# Fitting a minibinder to a Caldimonas secreted protein

A tryptophan lies among the strands of this site, offering a broad aromatic ring that a binder's side chains can rest against. It belongs to our target, a secreted protein with a PEP-CTERM sorting signal from Caldimonas.

Target sequence: MQLKASLAALALSAMAGSAVAVDYDIGNLSTLTSFSDGSTTFAAGEAISDNWFFSIGPLPADFSGLVSSVYTQATGLIEDFAVTLAGPEGYLASWTPFTSGGVSGFQWAAGVDTLWAGDYTLTVTGTARGVTTYSVDFTAAPIPEPETYALMLAGLGVVGYIARRRRNG

Starting minibinder, 78 residues: DLEVFKKFLELLEKMSPEELEEFFQQYANNPQGRHALVYLMIYFKDKADDDPEAKEYMMMIMMMMQAMQKVQRKQNNQ

Co-folded model of the target and the binder:
Amino acid sequence: MQLKASLAALALSAMAGSAVAVDYDIGNLSTLTSFSDGSTTFAAGEAISDNWFFSIGPLPADFSGLVSSVYTQATGLIEDFAVTLAGPEGYLASWTPFTSGGVSGFQWAAGVDTLWAGDYTLTVTGTARGVTTYSVDFTAAPIPEPETYALMLAGLGVVGYIARRRRNG
Amino acid sequence: DLEVFKKFLELLEKMSPEELEEFFQQYANNPQGRHALVYLMIYFKDKADDDPEAKEYMMMIMMMMQAMQKVQRKQNNQ
Repeated sequence: MQLKASLAALALSAMAGSAVAVDYDIGNLSTLTSFSDGSTTFAAGEAISDNWFFSIGPLPADFSGLVSSVYTQATGLIEDFAVTLAGPEGYLASWTPFTSGGVSGFQWAAGVDTLWAGDYTLTVTGTARGVTTYSVDFTAAPIPEPETYALMLAGLGVVGYIARRRRNG
Repeated sequence: DLEVFKKFLELLEKMSPEELEEFFQQYANNPQGRHALVYLMIYFKDKADDDPEAKEYMMMIMMMMQAMQKVQRKQNNQ
């Protein structure tokens, strides 16, 4: 009996009782500081039940996460789209899905939080309406006060302005 | 701060394609910058009932996030 046959039997058993999860192991996000990747491609009507594993540590980190899909009228939209983040000490967050656009645009869910050291699982579920690939974007970095975000954006704008003047001048 | 963000968008709209790619290459490698954009997406989501432009700003930020992801994937493949 080969490993492929055993995995197929296990997958069929899981489909009979629950959706089959696809697991992605990111590693220590505090060391990576950021991570960005896309899912496998789902066919129309295919169930999405994916887990993205990462760790935070050894120190706490300020985390951001974004799950997004580019959609059209026929493709890319995830029905019953749900994103949760589970972690140590009963940590559980559900990110509210949003759609930005009209007939086409982006479907997304995002969260920002300070995460203690430990192991986390971000779970993406839903049903692909048409051919669908979604993306994830995670960071683990210090989060300054809200006014510091404005200063950071202003500083980036100044840098872009200076770079533009240098090129034009 | 909404006025600062609007001025930031105006600067980006004036950049050439080459300037935008260089900008996003630097920003894609800056976790605090990427984090700030996600924070702003959530901020505008929470302000949608009070600010009729919030949906437009969320769309603009999402396009910036997608541009950065494409640039980062190109860098990773080189």

Every structure here is computed rather than measured, as is every verdict on whether binding rises, falls or holds.

At the start, the binder's third and fourth helices lie across target strands bearing S64, L66, F106, W108 and D137, while its first helix meets target L153. Each trial substitutes binder residues in the best design so far.

## 1. Position 72

Does Q to K at position 72 improve predicted binding, or is it a liability? Neither; it is about neutral. On the fourth helix, the glutamine only grazes target S36, and the lysine, in a shifted pose, only grazes S34. Little seems to be at stake in either contact, and the starting design stays.

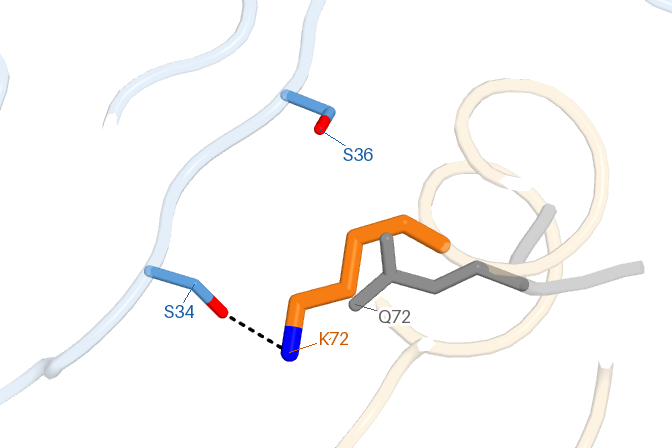
Q to K at position 72, with the old side chain gray, the new one orange, and target S34 and S36 blue. These views use one predicted model apiece and draw its polar contacts as dashes; the description keeps to bonds found in a majority of the models.

## 2. Positions 35 and 45

Should you prioritize H to I at position 35 with K to R at position 45? Yes; predicted binding rises, and both third-helix substitutions carry forward.

The isoleucine keeps the histidine's contacts with target D62, F63 and S64 and adds T139. The arginine, like the lysine, lies against target F98 and W108, but also reaches T96 and hydrogen-bonds to its backbone. Branched nonpolar packing and a longer polar reach could both help, though the pose shifts too and neither substitution is tested alone.

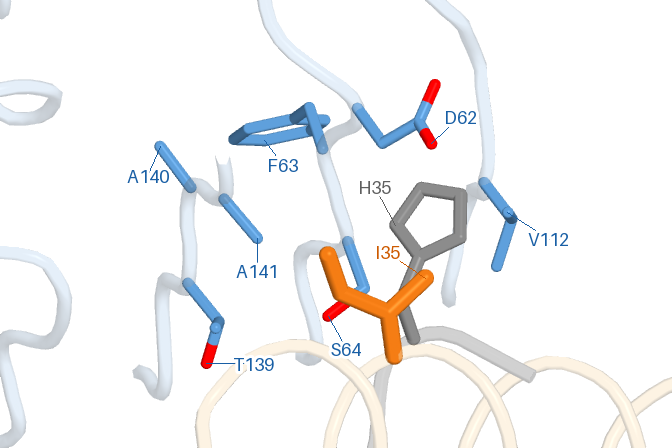
H to I at position 35, with target D62, F63, S64 and T139.

## 3. Position 32

Does modelled binding get worse or better with Q to F at position 32? Most likely neither, so the glutamine stays. Both residues touch target A141 and M152. The ring trades a hydrogen bond to the target's P142 backbone for packing against P142 and P144, perhaps an even exchange.

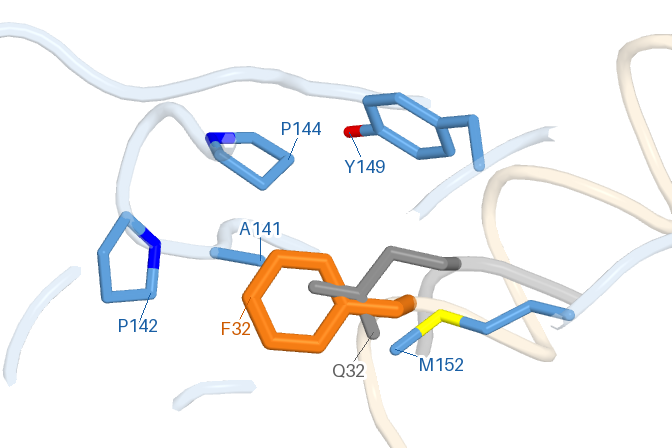
Q to F at position 32, with target A141, P142, P144 and M152.

## 4. Positions 11, 35 and 58

Is affinity expected to fall or rise with L to Y at position 11, I to T at position 35 and M to K at position 58? It is predicted to fall sharply, and none is kept.

On the first helix, the tyrosine settles against target G160 and R164, which the leucine only brushed. The threonine hydrogen-bonds to target T139 but gives up D62 and F63, and the fourth-helix lysine keeps target F98 but loses W108. Swapping nonpolar packing for polar groups is a plausible cause, though the blame cannot be divided.

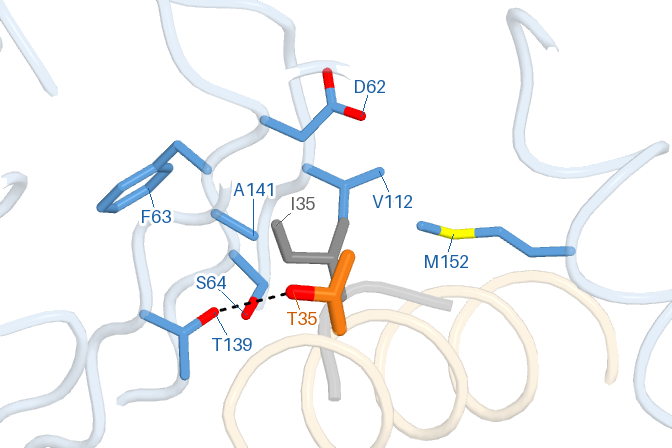
I to T at position 35, with target D62, F63, S64 and T139.

## 5. Positions 15, 19 and 31

Do M to Q at position 15, E to Q at position 19 and P to Y at position 31 help or hurt? Together they are a predicted liability and are dropped.

Binder Q15, in a loop, gains a hydrogen bond to target R166. Binder Y31 exchanges the proline's contact with target A141 for T33, S34 and T139. Removing the charge at position 19, on the second helix, breaks a salt bridge to target R167, and the fourth helix loses some packing on target S100 and F106. These losses may outweigh the new contacts.

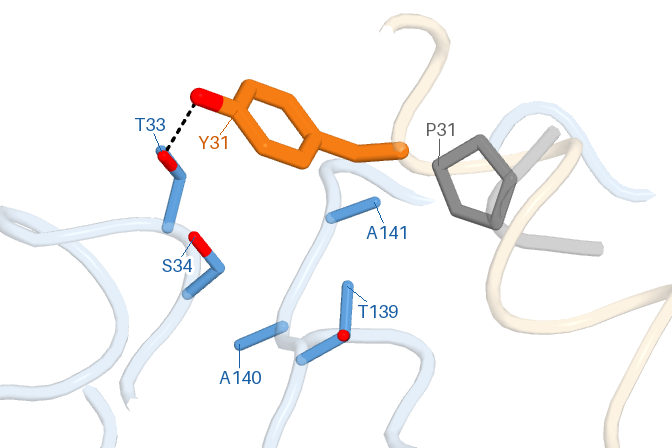
P to Y at position 31, with target T33, S34, T139 and A141.

## 6. Positions 8, 11 and 45

Should you favor F to M at position 8, L to F at position 11 and R to Q at position 45? There is no particular reason to; predicted binding is about unchanged, and none carries forward.

Position 8 moves from target L156 to G155, and position 11 finds no lasting partner. The glutamine preserves the hydrogen bond to the target's T96 backbone and the contact with F98, and hydrogen-bonds to W108. This suggests that position 45 can manage without a positive charge.

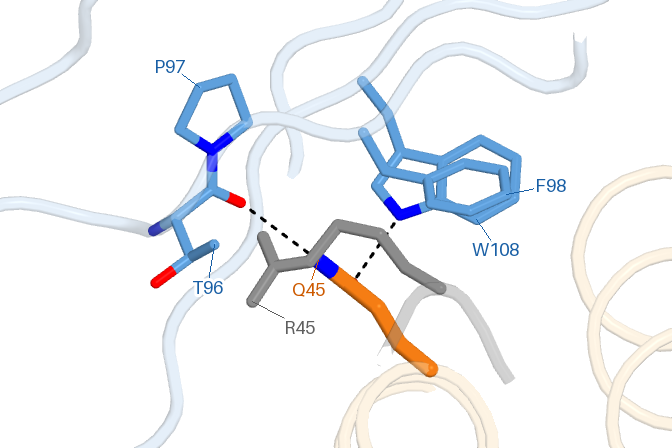
R to Q at position 45, with target T96, F98 and W108.

## 7. Positions 34 and 41

Does modelled binding get worse or better with R to K at position 34 and M to Q at position 41? Much worse, most likely, and both are discarded.

Beforehand, the arginine skims target S34, S64 and T139, and the methionine rests on L66 and W108. The variant cannot be placed reliably, so its contacts are unknown. A polar amide may suit that greasy patch poorly, but the lysine could also be responsible.

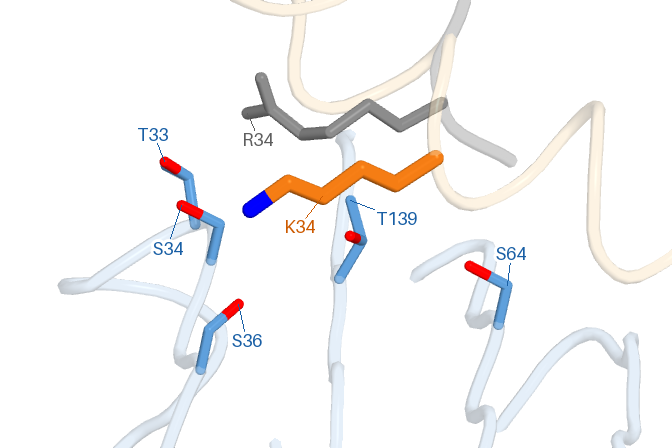
R to K at position 34, laid onto the earlier pose, with target S34, S64 and T139.

## 8. Position 34

Does R to M at position 34, on its own, lose or gain affinity? It loses predicted affinity, so the arginine stays. Both side chains touch target S64 and T139 only lightly. A faint contact with S34 disappears, and binder M62 leaves target S68. The arginine appears to matter, although these contacts do not really explain why.

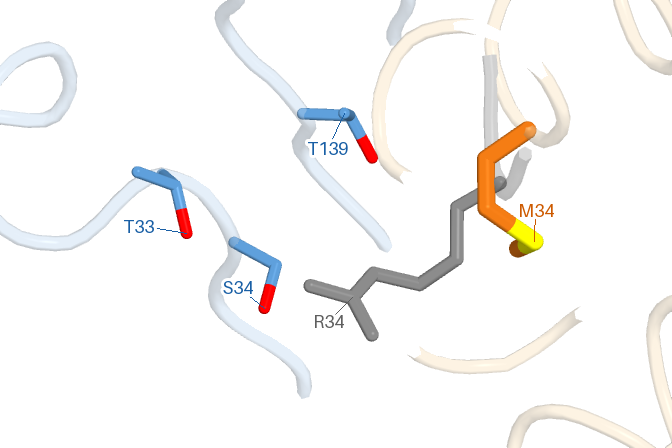
R to M at position 34, with target T33, S34 and T139.

## 9. Positions 39 and 45

Is Y to F at position 39 with R to F at position 45 an improvement or a liability? It is a large predicted liability, and neither is kept.

The tyrosine only brushes target V112, while the arginine engages T96, F98 and W108. No trustworthy pose emerges for the variant. A rigid ring at position 45 lacks the flexibility and polar tip of lysine, arginine and glutamine, which may matter, as may the hydroxyl lost at position 39.

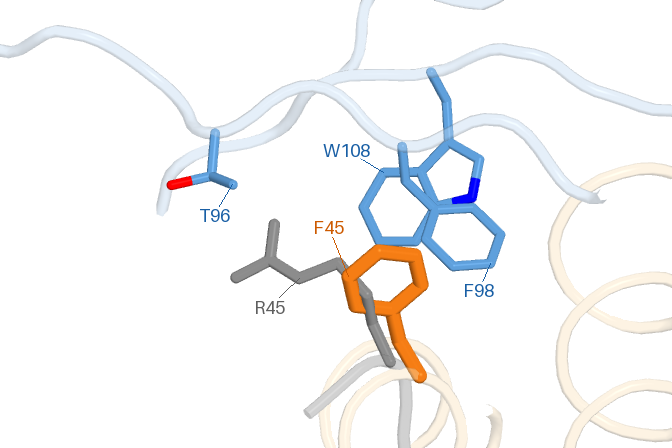
R to F at position 45, laid onto the earlier pose, with target T96, F98 and W108.

## 10. Positions 19 and 58

Should you prioritize E to D at position 19 with M to Y at position 58? No; predicted binding falls steeply, and the pair is set aside.

Again the variant's placement is uncertain. The shorter acid might miss the glutamate's salt bridge to target R167, or the bulky tyrosine might not fit where the methionine nestles against target F98 and W108.

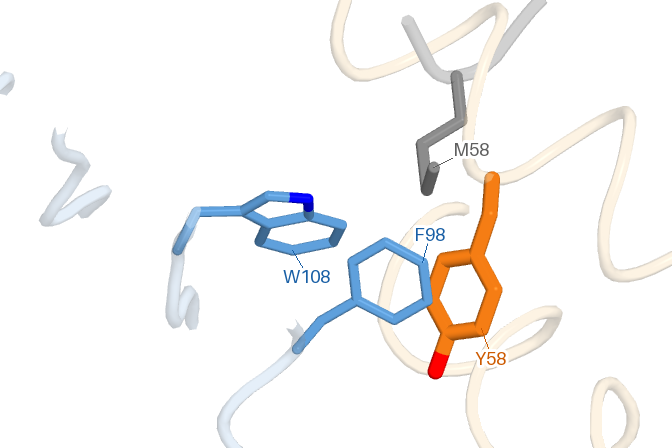
M to Y at position 58, laid onto the earlier pose, with target F98 and W108.

## 11. Positions 38, 41 and 76

Does modelled binding get worse or better with V to I at position 38, M to L at position 41 and N to Q at position 76? Better, most likely, and this becomes the best design so far.

The isoleucine, one carbon larger, adds target L66 to the valine's S64 and V112. The leucine lets go of L66 but holds W108. Near the end of the fourth helix, where the asparagine had no steady partner, the glutamine reaches target F35 and hydrogen-bonds to the S36 backbone. Extra reach may explain the gain, which comes even though binder R45 loses its hold on target T96.

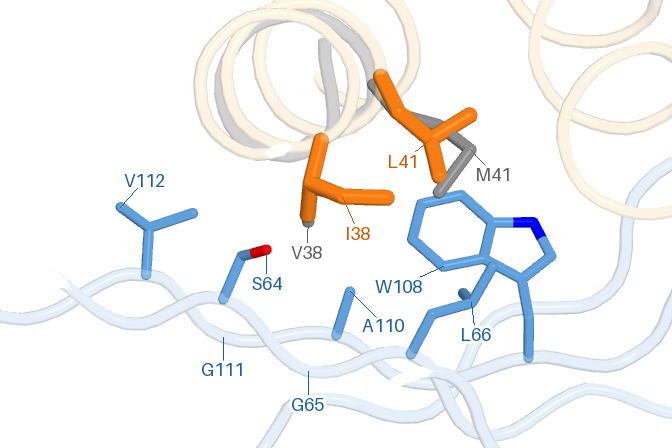
V to I at position 38 and M to L at position 41, with target S64, L66, W108 and V112.

## 12. Position 42

Does I to L at position 42 lose or gain affinity? Neither is predicted, and the isoleucine remains. Both isomers cover target A110 and G111. The leucine also touches target W108, but binder M58 loses that contact, so the packing may simply be redistributed.

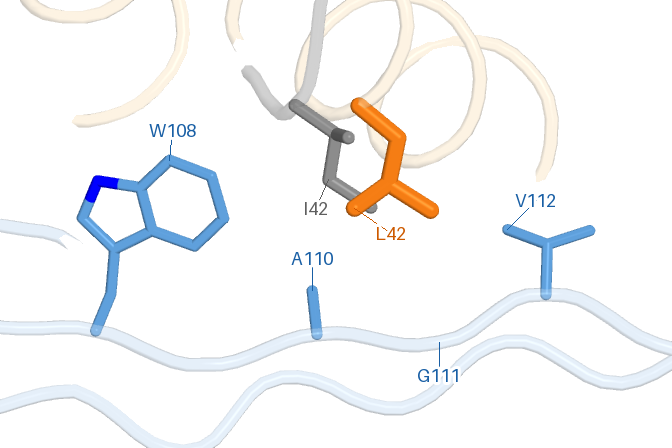
I to L at position 42, with target W108, A110 and G111.

## 13. Position 32

Does Q to R at position 32 improve predicted binding, or is it a liability? It is about neutral and is not adopted. The arginine keeps target A141 and the P142 backbone hydrogen bond, leaves M152 and forms a salt bridge with D62. Charges pay to shed water when they pair, which may be why the bridge brings no clear benefit.

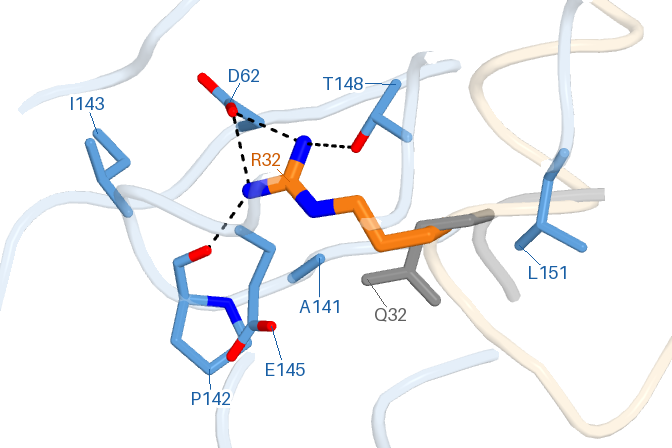
Q to R at position 32, with target D62, A141 and P142.

## 14. Position 62

Should M to L at position 62 move up your list of binders to make? No; predicted binding falls, and the methionine stays.

The leucine retains target F106 and W108 and even adds L66. Nearby on the fourth helix, however, binder M59 loses target S100 and binder M63 loses target F106. The branched side chain may seat this helix less well than flexible methionine does.

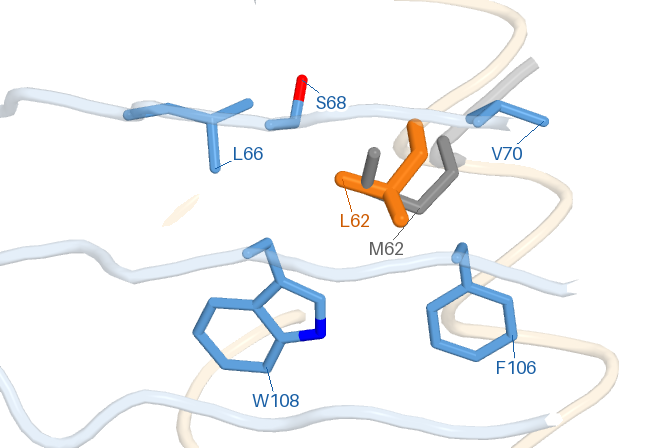
M to L at position 62, with target L66, F106 and W108.

## 15. Positions 62 and 72

Does modelled binding get worse or better when M to L at position 62 joins Q to K at position 72? Worse, most likely, so neither is kept.

This time the leucine gains target L66 but loses W108, and binder M59 and M63 lose the same contacts as before. The lysine also forfeits the hydrogen bonding that binder Q72 now makes with target S34. Since the leucine hurts on its own, the lysine's share is unclear.

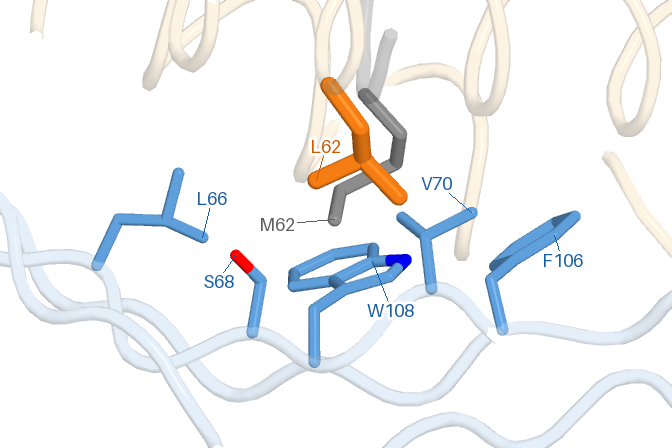
M to L at position 62, with target L66, S68, F106 and W108.

## 16. Position 65

Does M to D at position 65 lose or gain affinity relative to the best design so far? It gains predicted affinity and is kept.

The methionine lies against target L66 and D137. The aspartate still touches L66 but brings its negative charge close to that of D137, which would ordinarily repel, so its own contacts do not explain the gain. The benefit may be indirect: binder Q69 gains a hydrogen bond to target S36, and binder I35 reaches target A141.

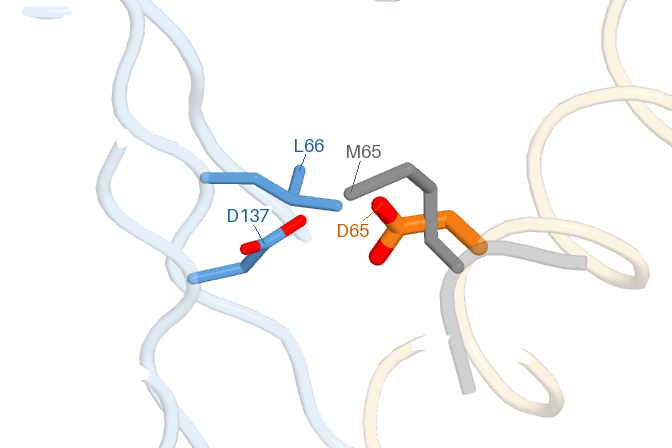
M to D at position 65, with target L66 and D137.

## What this target wants

The overall best design comes from trial 16 and is predicted to bind far better than the start, with a confidently modelled interface. Its new residues are I35, I38, L41, R45, D65 and Q76.

Final sequence: DLEVFKKFLELLEKMSPEELEEFFQQYANNPQGRIALIYLLIYFRDKADDDPEAKEYMMMIMMMDQAMQKVQRKQQNQ

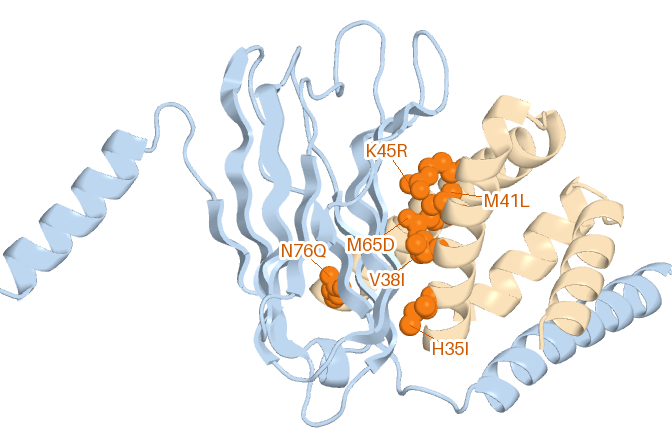
The whole final complex, with the target pale blue, the binder pale orange and the side chains that differ from the start as orange spheres.

On the binder's third helix, the predictions favor aliphatic side chains at positions 35, 38, 41 and 42, covering the target's strands around S64, L66, W108 and V112. They also favor arginine at 34 and a flexible, polar-tipped residue at 45, beside target F98 and W108. Position 32 is tolerant, accepting glutamine, phenylalanine or arginine.

On the fourth helix, they favor methionines at 58 and 62 against the target's aromatic cluster of F98, F106 and W108, and aspartate over methionine at 65. Glutamines at 69, 72 and 76 supply hydrogen bonds along the target strand from S34 to S36. The first two helices add nonpolar packing around target L153 and L156, and glutamate seems worth keeping at binder position 19, near the target's arginines.

The clearest things to avoid are methionine at 34 and leucine at 62, since each lowers predicted binding alone. Tyrosine at 31, lysine at 34, threonine at 35, glutamine at 41, phenylalanine at 45 and lysine or tyrosine at 58 also deserve caution, though the predictions count against them only in combination with other substitutions.